Scientist: The target is a DUF2493 domain-containing protein from Planctomycetales, and the binder is a 68-residue minibinder.

Target sequence: MKVLVCGSRGWTRKDLIFDQLQLLEGEVIVIHGAARGADTHAGEVAEELNFDVFACPADWKRYGRAAGIIRNRQMLDDYQPELVLAFVRNWGRSPGSRHTVDLALQRGLDVRVFDEAGPLEVEL

Starting binder: MSYIVEFEDGGEEYAIARDEDAEPDESPYFIYPKNNEKLFDEFVKEFMKMSDEELEELYKKALKLYEQ

Here is the predicted structure of the unmutated complex.
């Protein structure tokens, strides 16, 4: 199973990421965008759970100002995850995660969004 | 402070944000077609041509409309 994890650069609740990833069955591959916060913690949790990890940093040198949105779409295109998990401190102020979630919803993927208080319901 | 603002242009809905948590070597602007990812490749070409000044003006205009 391939799961994409995104979220806030200020996300600190590694335990909440662990809670969601530990529920996944079978061979798990975690994809993330290599940013601070949720991305870095997702990689650490995946290693603790002995899951494979693919880090996908944005190429600012090559794509300049568009590198972030290009990287976000590339993660969905290249890895075709079955599940997207987003961990955001403030849904209204998490543009990178918002972009990834919007793309995933347009593609009809299973998307689950959390803040520090628990699951959020999101839509396009 | 990071704000996400939605606006319409040409019958398509767009999102724009200025990510104040961006690293110094990253662009703080996010802008993308919200509901029609098929426009993404053509939109990226236009986004890459915009100056920081143009993006800041677009963001401020969208924010004013959002805050009405």
């Amino acid at each position: 199973m391939k799961v994409l994890v995104c979220g806030s650069r200020g996300w600190t609740r590694k335990d909440l990421i662990f809670d969601q990833l530990q529920l996944l069955e079978g061979e798990v591959i975690v994809i993330h965008g290599a940013a601070r916060g949720a991305d870095t913690h997702a990689g650490e949790v995946a290693e603790e759970l002995n899951f494979d990890v693919f880090a996908c940093p944005a190429d600012w040198k090559r794509y300049g100002r568009a590198a972030g949105i290009i990287r976000n779409r590339q993660m969905l295109d290249d890895y075709q995850p079955e599940l997207v998990l987003a961990f955001v401190r403030n849904w209204g102020r998490s543009p990178g995660s918002r972009h990834t979630v919007d793309l995933a919803l347009q593609r009809g993927l299973d998307v689950r969004v959390f803040d520090e208080a628990g699951p959020l319901e999101v839509e396009l | 402070m990071s704000y996400i603002v939605e606006f319409e242009d040409g019958g398509e809905e767009y999102a724009i944000a200025r990510d104040e948590d961006a690293e110094p070597d990253e662009s703080p602007y996010f802008i993308y077609p919200k509901n029609n990812e098929k426009l993404f490749d053509e939109f990226v070409k236009e986004f890459m041509k915009m100056s920081d000044e143009e993006l800041e003006e677009l963001y401020k205009k969208a924010l004013k409309l959002y805050e009405q």

What is the site like?

Colleague: It spans helices and loops. The target offers nonpolar surface at A66, I69, I70 and P95, among many arginines, including R9, R65, R73, R93 and R98. All structures and effects on binding here are computed, so they are plausible guesses rather than measurements.

Scientist: The first step makes the replacements M1Y and N36H in binder loops. M1 only grazes target R93, and N36 grazes target Q106. Does predicted binding go down?

Colleague: No, it stays about level. Y1 finds no steady partner, while H36 hydrogen-bonds to target H99 and Q106 and rests against H99 and L103. Losses elsewhere, including binder Y32's bond to the target H99 backbone, may offset that. The start remains the running best.

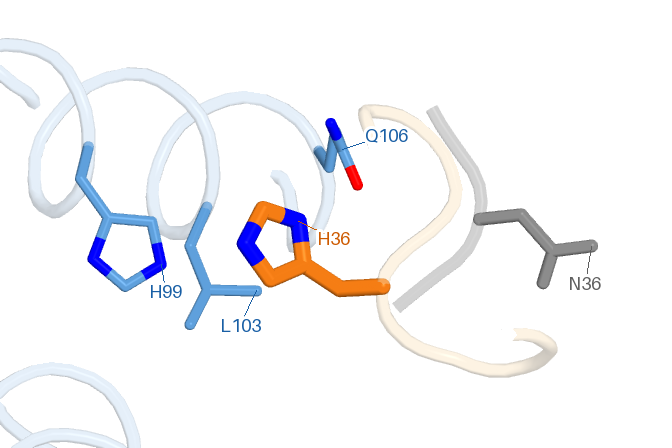
N36H near target H99, L103 and Q106, with the old binder laid onto the new pose; the old side chain is gray, the new orange and target residues blue. These views use one predicted model apiece and draw its polar contacts as dashes; only those that persist from model to model count as bonds in the text.

Scientist: Binder loop residue S2 just brushes target G92 and R93. What is the predicted effect of S2E?

Colleague: Neutral. The glutamate is equally peripheral and forms no salt bridge, so its charge probably goes unused. It is not kept.

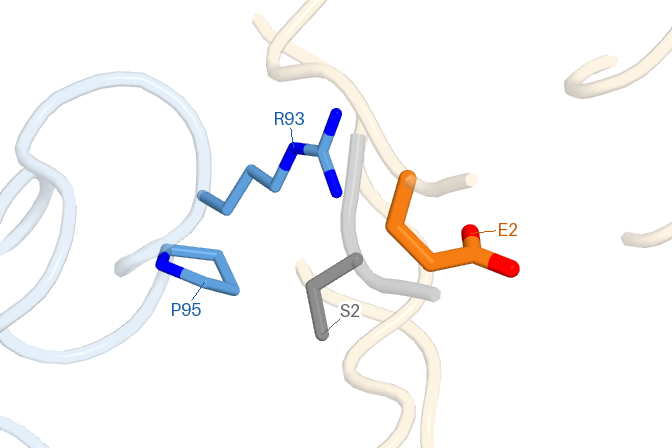
S2E beside target R93 and P95.

Scientist: Binder loop residue E26 forms a salt bridge with target R9 and lies against W60. How does E26Q alter the modelled interaction?

Colleague: It leaves it essentially unaltered, and E26 stays. Neutral glutamine keeps the W60 contact but loses the bridge. Binder D19 pairs with target R9 instead, which may compensate.

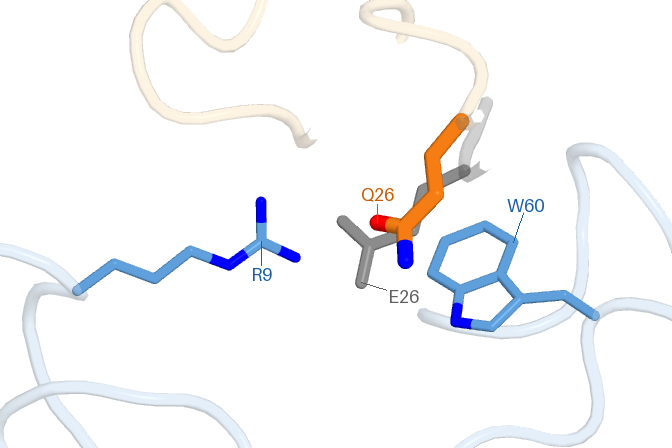
E26Q beside target R9 and W60.

Scientist: Binder I4, in a loop, lies against target G92, R93, S94, P95 and R98. Does predicted binding drop with I4V?

Colleague: No, it goes up instead, and V4 joins the running best. Valine still touches target P95 and R98 and adds a backbone-to-backbone hydrogen bond with G92. The shorter side chain may let the main chains approach.

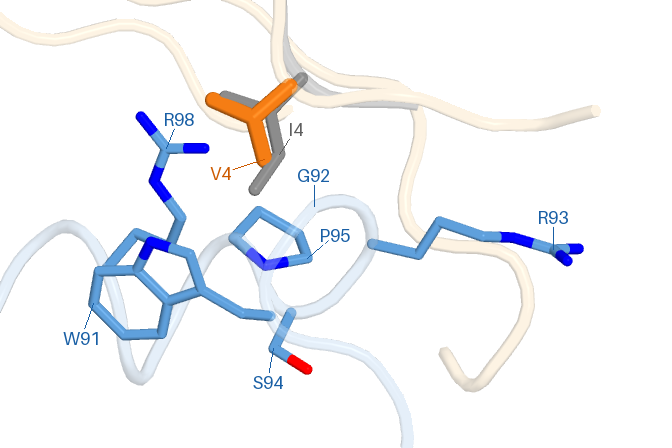
I4V among target G92, R93, P95 and R98.

Scientist: Next come E20D, D21Y, F30I and E37W together. In the binder's loop, E20 pairs with target R93, and D21 touches target R9 and R36. Strand residue F30 covers target G68, I69, P95 and G96; helix residue E37 meets target L103, Q106 and R107. Their predicted effect?

Colleague: Negative, so all are dropped. Y21's backbone bonds to target R9 and R36, but I30 reaches only target P95 and W37 only Q106. Losing the salt bridges to target R93 and R107 may matter, though no replacement is isolated.

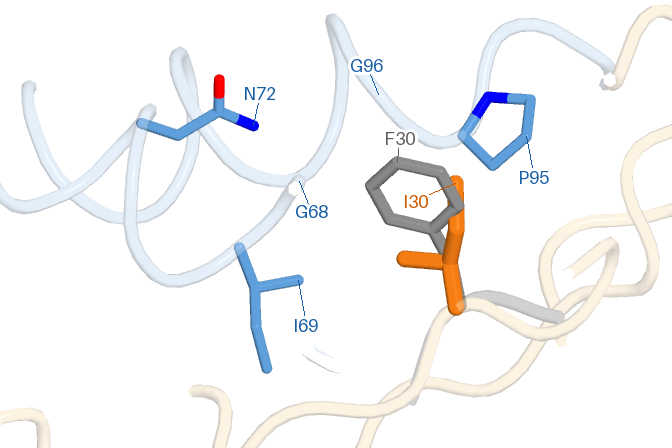
F30I near target G68, I69, P95 and G96.

Scientist: Binder M1 now has no steady target contact. How does M1S alter the modelled interaction?

Colleague: The interaction is enhanced, and S1 is carried forward. The serine only skims target R93, so the contacts don't explain the gain.

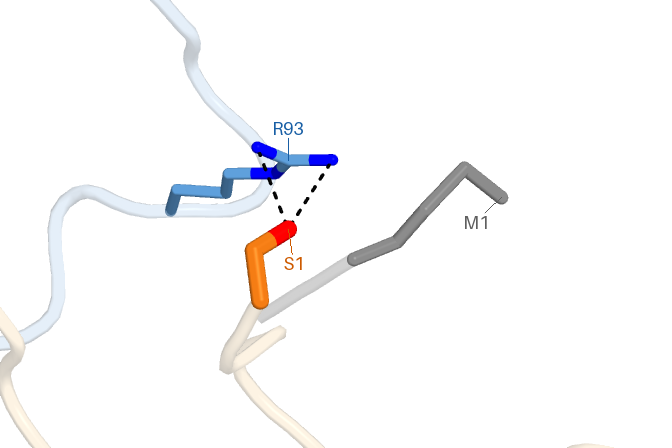
M1S beside target R93.

Scientist: Now S1Q, Y3E, Y32R and F40Y. Binder S1 skims target R93, and its loop neighbour Y3 hydrogen-bonds to it. Strand residue Y32 bonds to target H99 and D102, and helix residue F40 sits on target I69, I70 and R73. Does predicted binding go down?

Colleague: Yes, sharply, and the running best stands. The binder can't be placed reliably, so new contacts are unknown. Another arginine near this positive surface, or a hydroxyl against the isoleucines, could be costly, but the causes can't be separated.

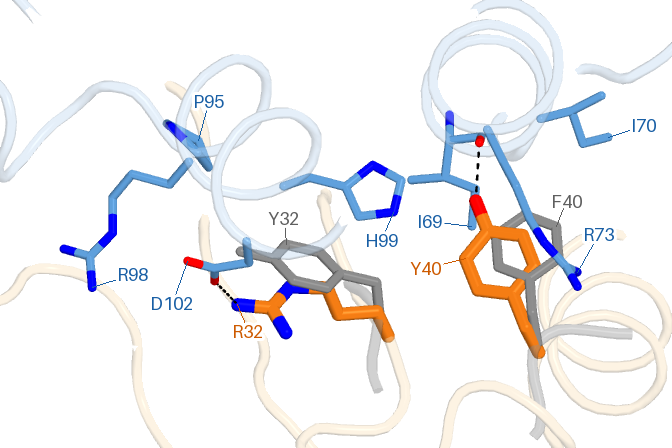
Y32R and F40Y near target I69, I70, R73, H99 and D102.

Scientist: Another step combines E26M, S27G, F40K and M50Q. In binder loops, E26 engages target R9 and W60, while S27 and the M50 backbone meet target R65. F40 covers the target's isoleucine pair. What is the predicted effect?

Colleague: Strongly negative, with no trustworthy pose, and nothing is kept. Putting a charged lysine on nonpolar surface is a plausible cause, as is removing E26's charge alongside it.

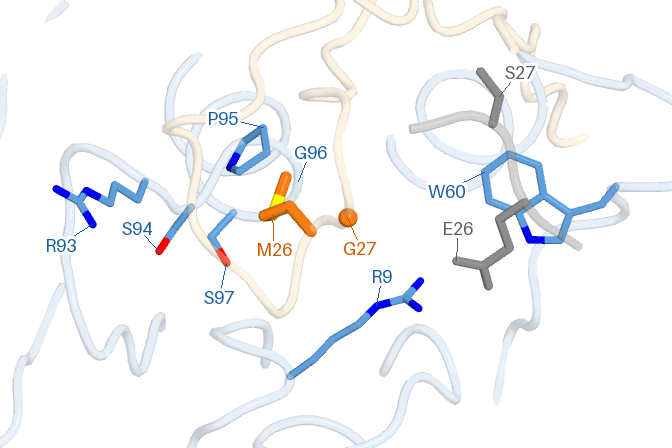
E26M and S27G near target R9, W60 and P95, with the variant laid onto the earlier design's pose.

Scientist: Binder loop residue D25 hardly reaches target W60. How does D25Y alter the computed interaction?

Colleague: It is about unchanged, so D25 stays. The tyrosine leans on target W60, but binder E26 loses its hydrogen bond to that ring, perhaps an even trade.

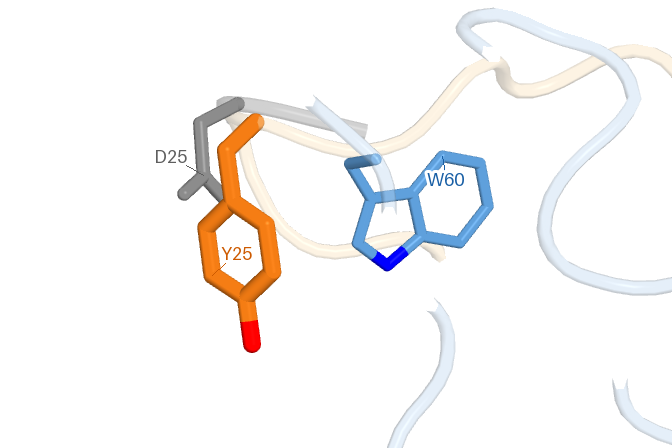
D25Y beside target W60.

Scientist: Binder D21 rests on target R9, and its backbone bonds to target R36. Does predicted binding fall with D21E?

Colleague: No, it stays level. The longer glutamate keeps both contacts and adds a hydrogen bond to the target R9 backbone, which may be worth little more than a bond to water. It is not adopted in this step.

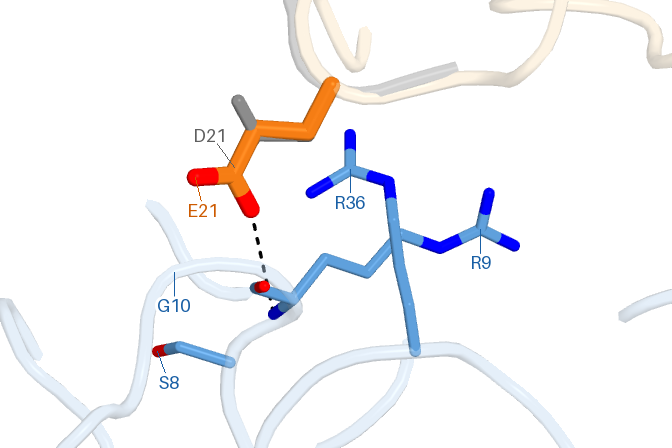
D21E near target S8, R9, G10 and R36.

Scientist: Take S1A, E26G, S27A and F40K. Binder S1 is near target R93, E26 holds target R9 and W60, S27 touches target R65, and F40 covers target I69, I70 and R73. What is the predicted effect?

Colleague: Strongly negative. No dependable pose emerges, and the set is discarded. Both F40K variants fare very badly, suggesting that this patch needs a nonpolar partner, but both also replace E26 and S27.

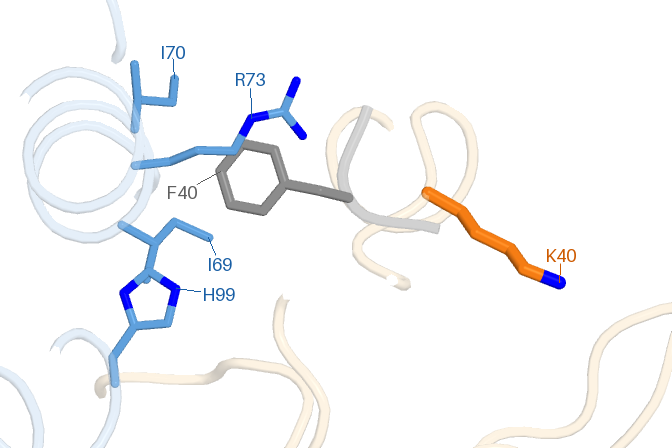
F40K near target I69, I70 and R73, with the variant laid onto the earlier design's pose.

Scientist: On the binder's third strand, F30 touches target G68, I69, P95, G96 and H99, and Y32 bonds to target D102 and the H99 backbone. How do F30V and Y32W alter the modelled interaction?

Colleague: They leave it much the same, so the running best holds. V30 touches only target P95, while W32 spreads over target P95, R98 and H99 and bonds to D102. The larger ring may make up for the smaller neighbour.

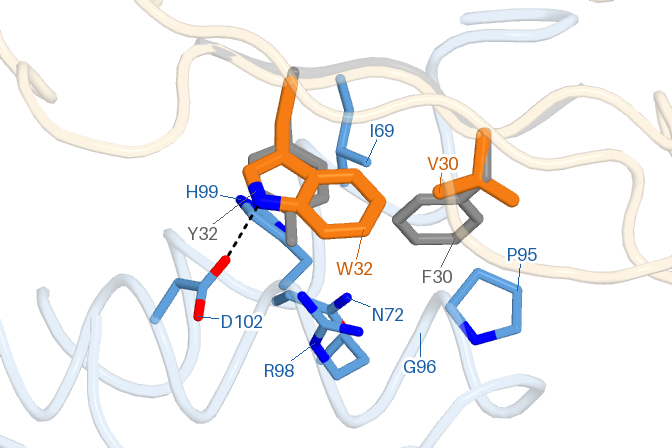
Y32W and F30V near target I69, P95, R98, H99 and D102.

Scientist: Binder loop residue K34 forms a salt bridge with target D102 and a backbone bond to Q106, but sits near the like-charged R98. Does predicted binding go down with K34H?

Colleague: Yes, it goes down, and K34 stays. Histidine keeps the backbone bond and touches target D102 and L124, but the bridge is gone. Binder V4 also loses target G92, and binder Y3 its packing against target R93. The lysine's charge seems worth the nearby repulsion.

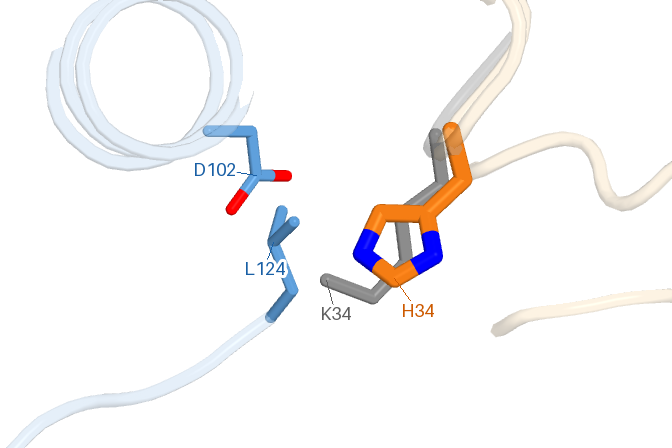
K34H beside target D102 and L124.

Scientist: Binder V4 has its backbone bond to target G92 and touches G92, R93, P95 and R98. What is the predicted effect of reverting with V4I?

Colleague: Negative, so V4 remains. Isoleucine keeps that bond and adds target S94, while binder K34 loses its bridge to target D102. Valine is favored in both comparisons, but the backbone bond alone can't be why; the extra bulk may subtly shift the fit.

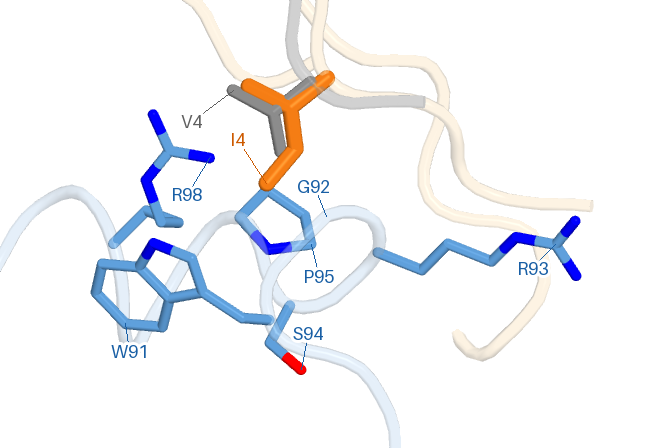
V4I among target G92, R93, S94, P95 and R98.

Scientist: Binder Y3 lies against target R93 and hydrogen-bonds to it. F47, in the binder's first helix, covers target R65, A66 and I69. How do Y3E and F47L alter the predicted interaction?

Colleague: It is enhanced, and both enter the running best. E3 forms a salt bridge with target R93 and touches G92; L47 keeps target R65 and A66. The new charge pair may help, although bridges to target R9 and D102 are lost elsewhere and neither replacement is tested alone.

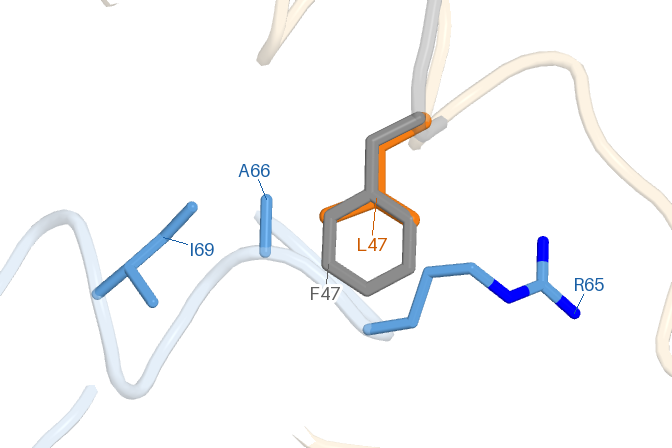
F47L near target R65, A66 and I69.

Scientist: In that same helix, D41 forms a salt bridge with target R73. Does predicted binding drop with D41M?

Colleague: No, it stays level, and D41 is retained. Methionine makes no lasting contact, but binder E37 takes over target R73 and binder K34 regains target D102, which probably cushions the loss.

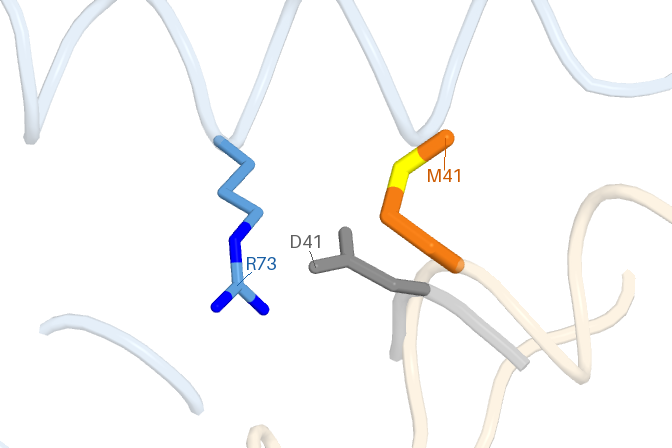
D41M beside target R73.

Scientist: Now D21E and F30V come together. Binder D21 makes backbone bonds to target R9 and R36, and F30 spans target G68, I69, P95, G96 and H99. Their predicted effect?

Colleague: Positive, and both are kept. E21 lies against target S8 and R9 and hydrogen-bonds to the R9 and G10 backbone. V30 touches only target P95, while binder Y32 gains target I69. Each replacement appears earlier in a neutral step, so the benefit seems to depend on their pairing or on the intervening changes.

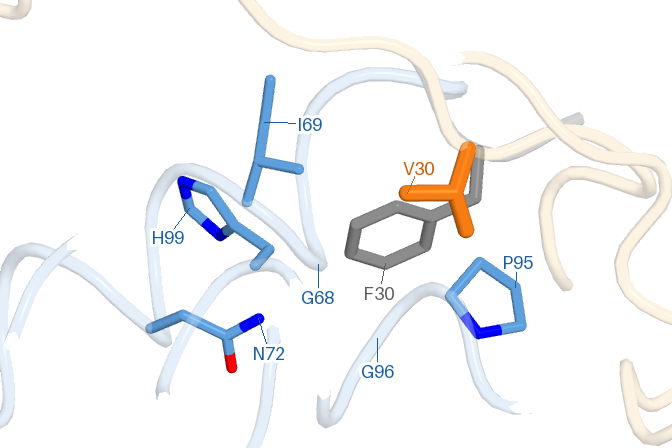
F30V near target G68, I69, P95, G96 and H99.

Scientist: Consider E13K, S27A, Y32W and S51T. Binder strand residue E13 has no steady partner. In loops, S27 touches target R65 and S51 grazes it. Y32 contacts target I69, H99 and D102. How is the modelled interaction altered?

Colleague: It is enhanced, and all four are carried forward. W32 covers target P95, R98 and H99 and keeps the hydrogen bond to D102, and binder K34 again pairs with target D102. K13, A27 and T51 behave like their predecessors. That hints at the broader ring, but the credit can't be assigned.

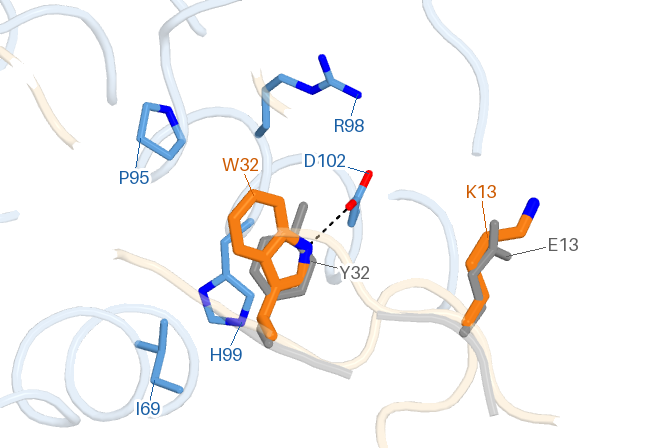
Y32W and E13K, with target P95, R98, H99 and D102.

Scientist: Which design is best overall?

Colleague: That one, which is predicted to bind far better than the start, with a confidently modelled interface. It carries M1S, Y3E, I4V, E13K, D21E, S27A, F30V, Y32W, F47L and S51T.

Final binder: SSEVVEFEDGGEKYAIARDEEAEPDEAPYVIWPKNNEKLFDEFVKELMKMTDEELEELYKKALKLYEQ

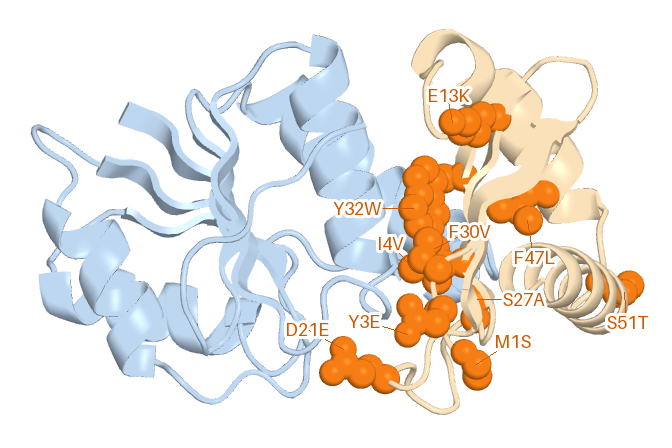
The whole final complex, with the target pale blue, the binder pale orange and side chains that differ from the start as orange spheres.

Scientist: So what does this target want from a binder?

Colleague: The predictions favor a nonpolar centre edged with acids. Binder F40, F43, V44 and L47 cover the target's A66, I69 and I70. Around target P95, they favor valine over isoleucine at binder position 4 and, in combination with other replacements, a small V30 beside an aromatic W32 that can hydrogen-bond. Binder E3, E6, E23, E26, E37, D41 and D52 pair with target arginines, E21 bonds to target backbone, and a positive K34 meets target D102.

Single bridges at binder positions 26 or 41 appear dispensable when another acid steps in, and extra contacts at the rim often bring no predicted gain. The predictions argue against histidine at 34, and against combinations that shed the bridges at 20 and 37 together or put more polar residues at 40, though blame within those combinations remains uncertain.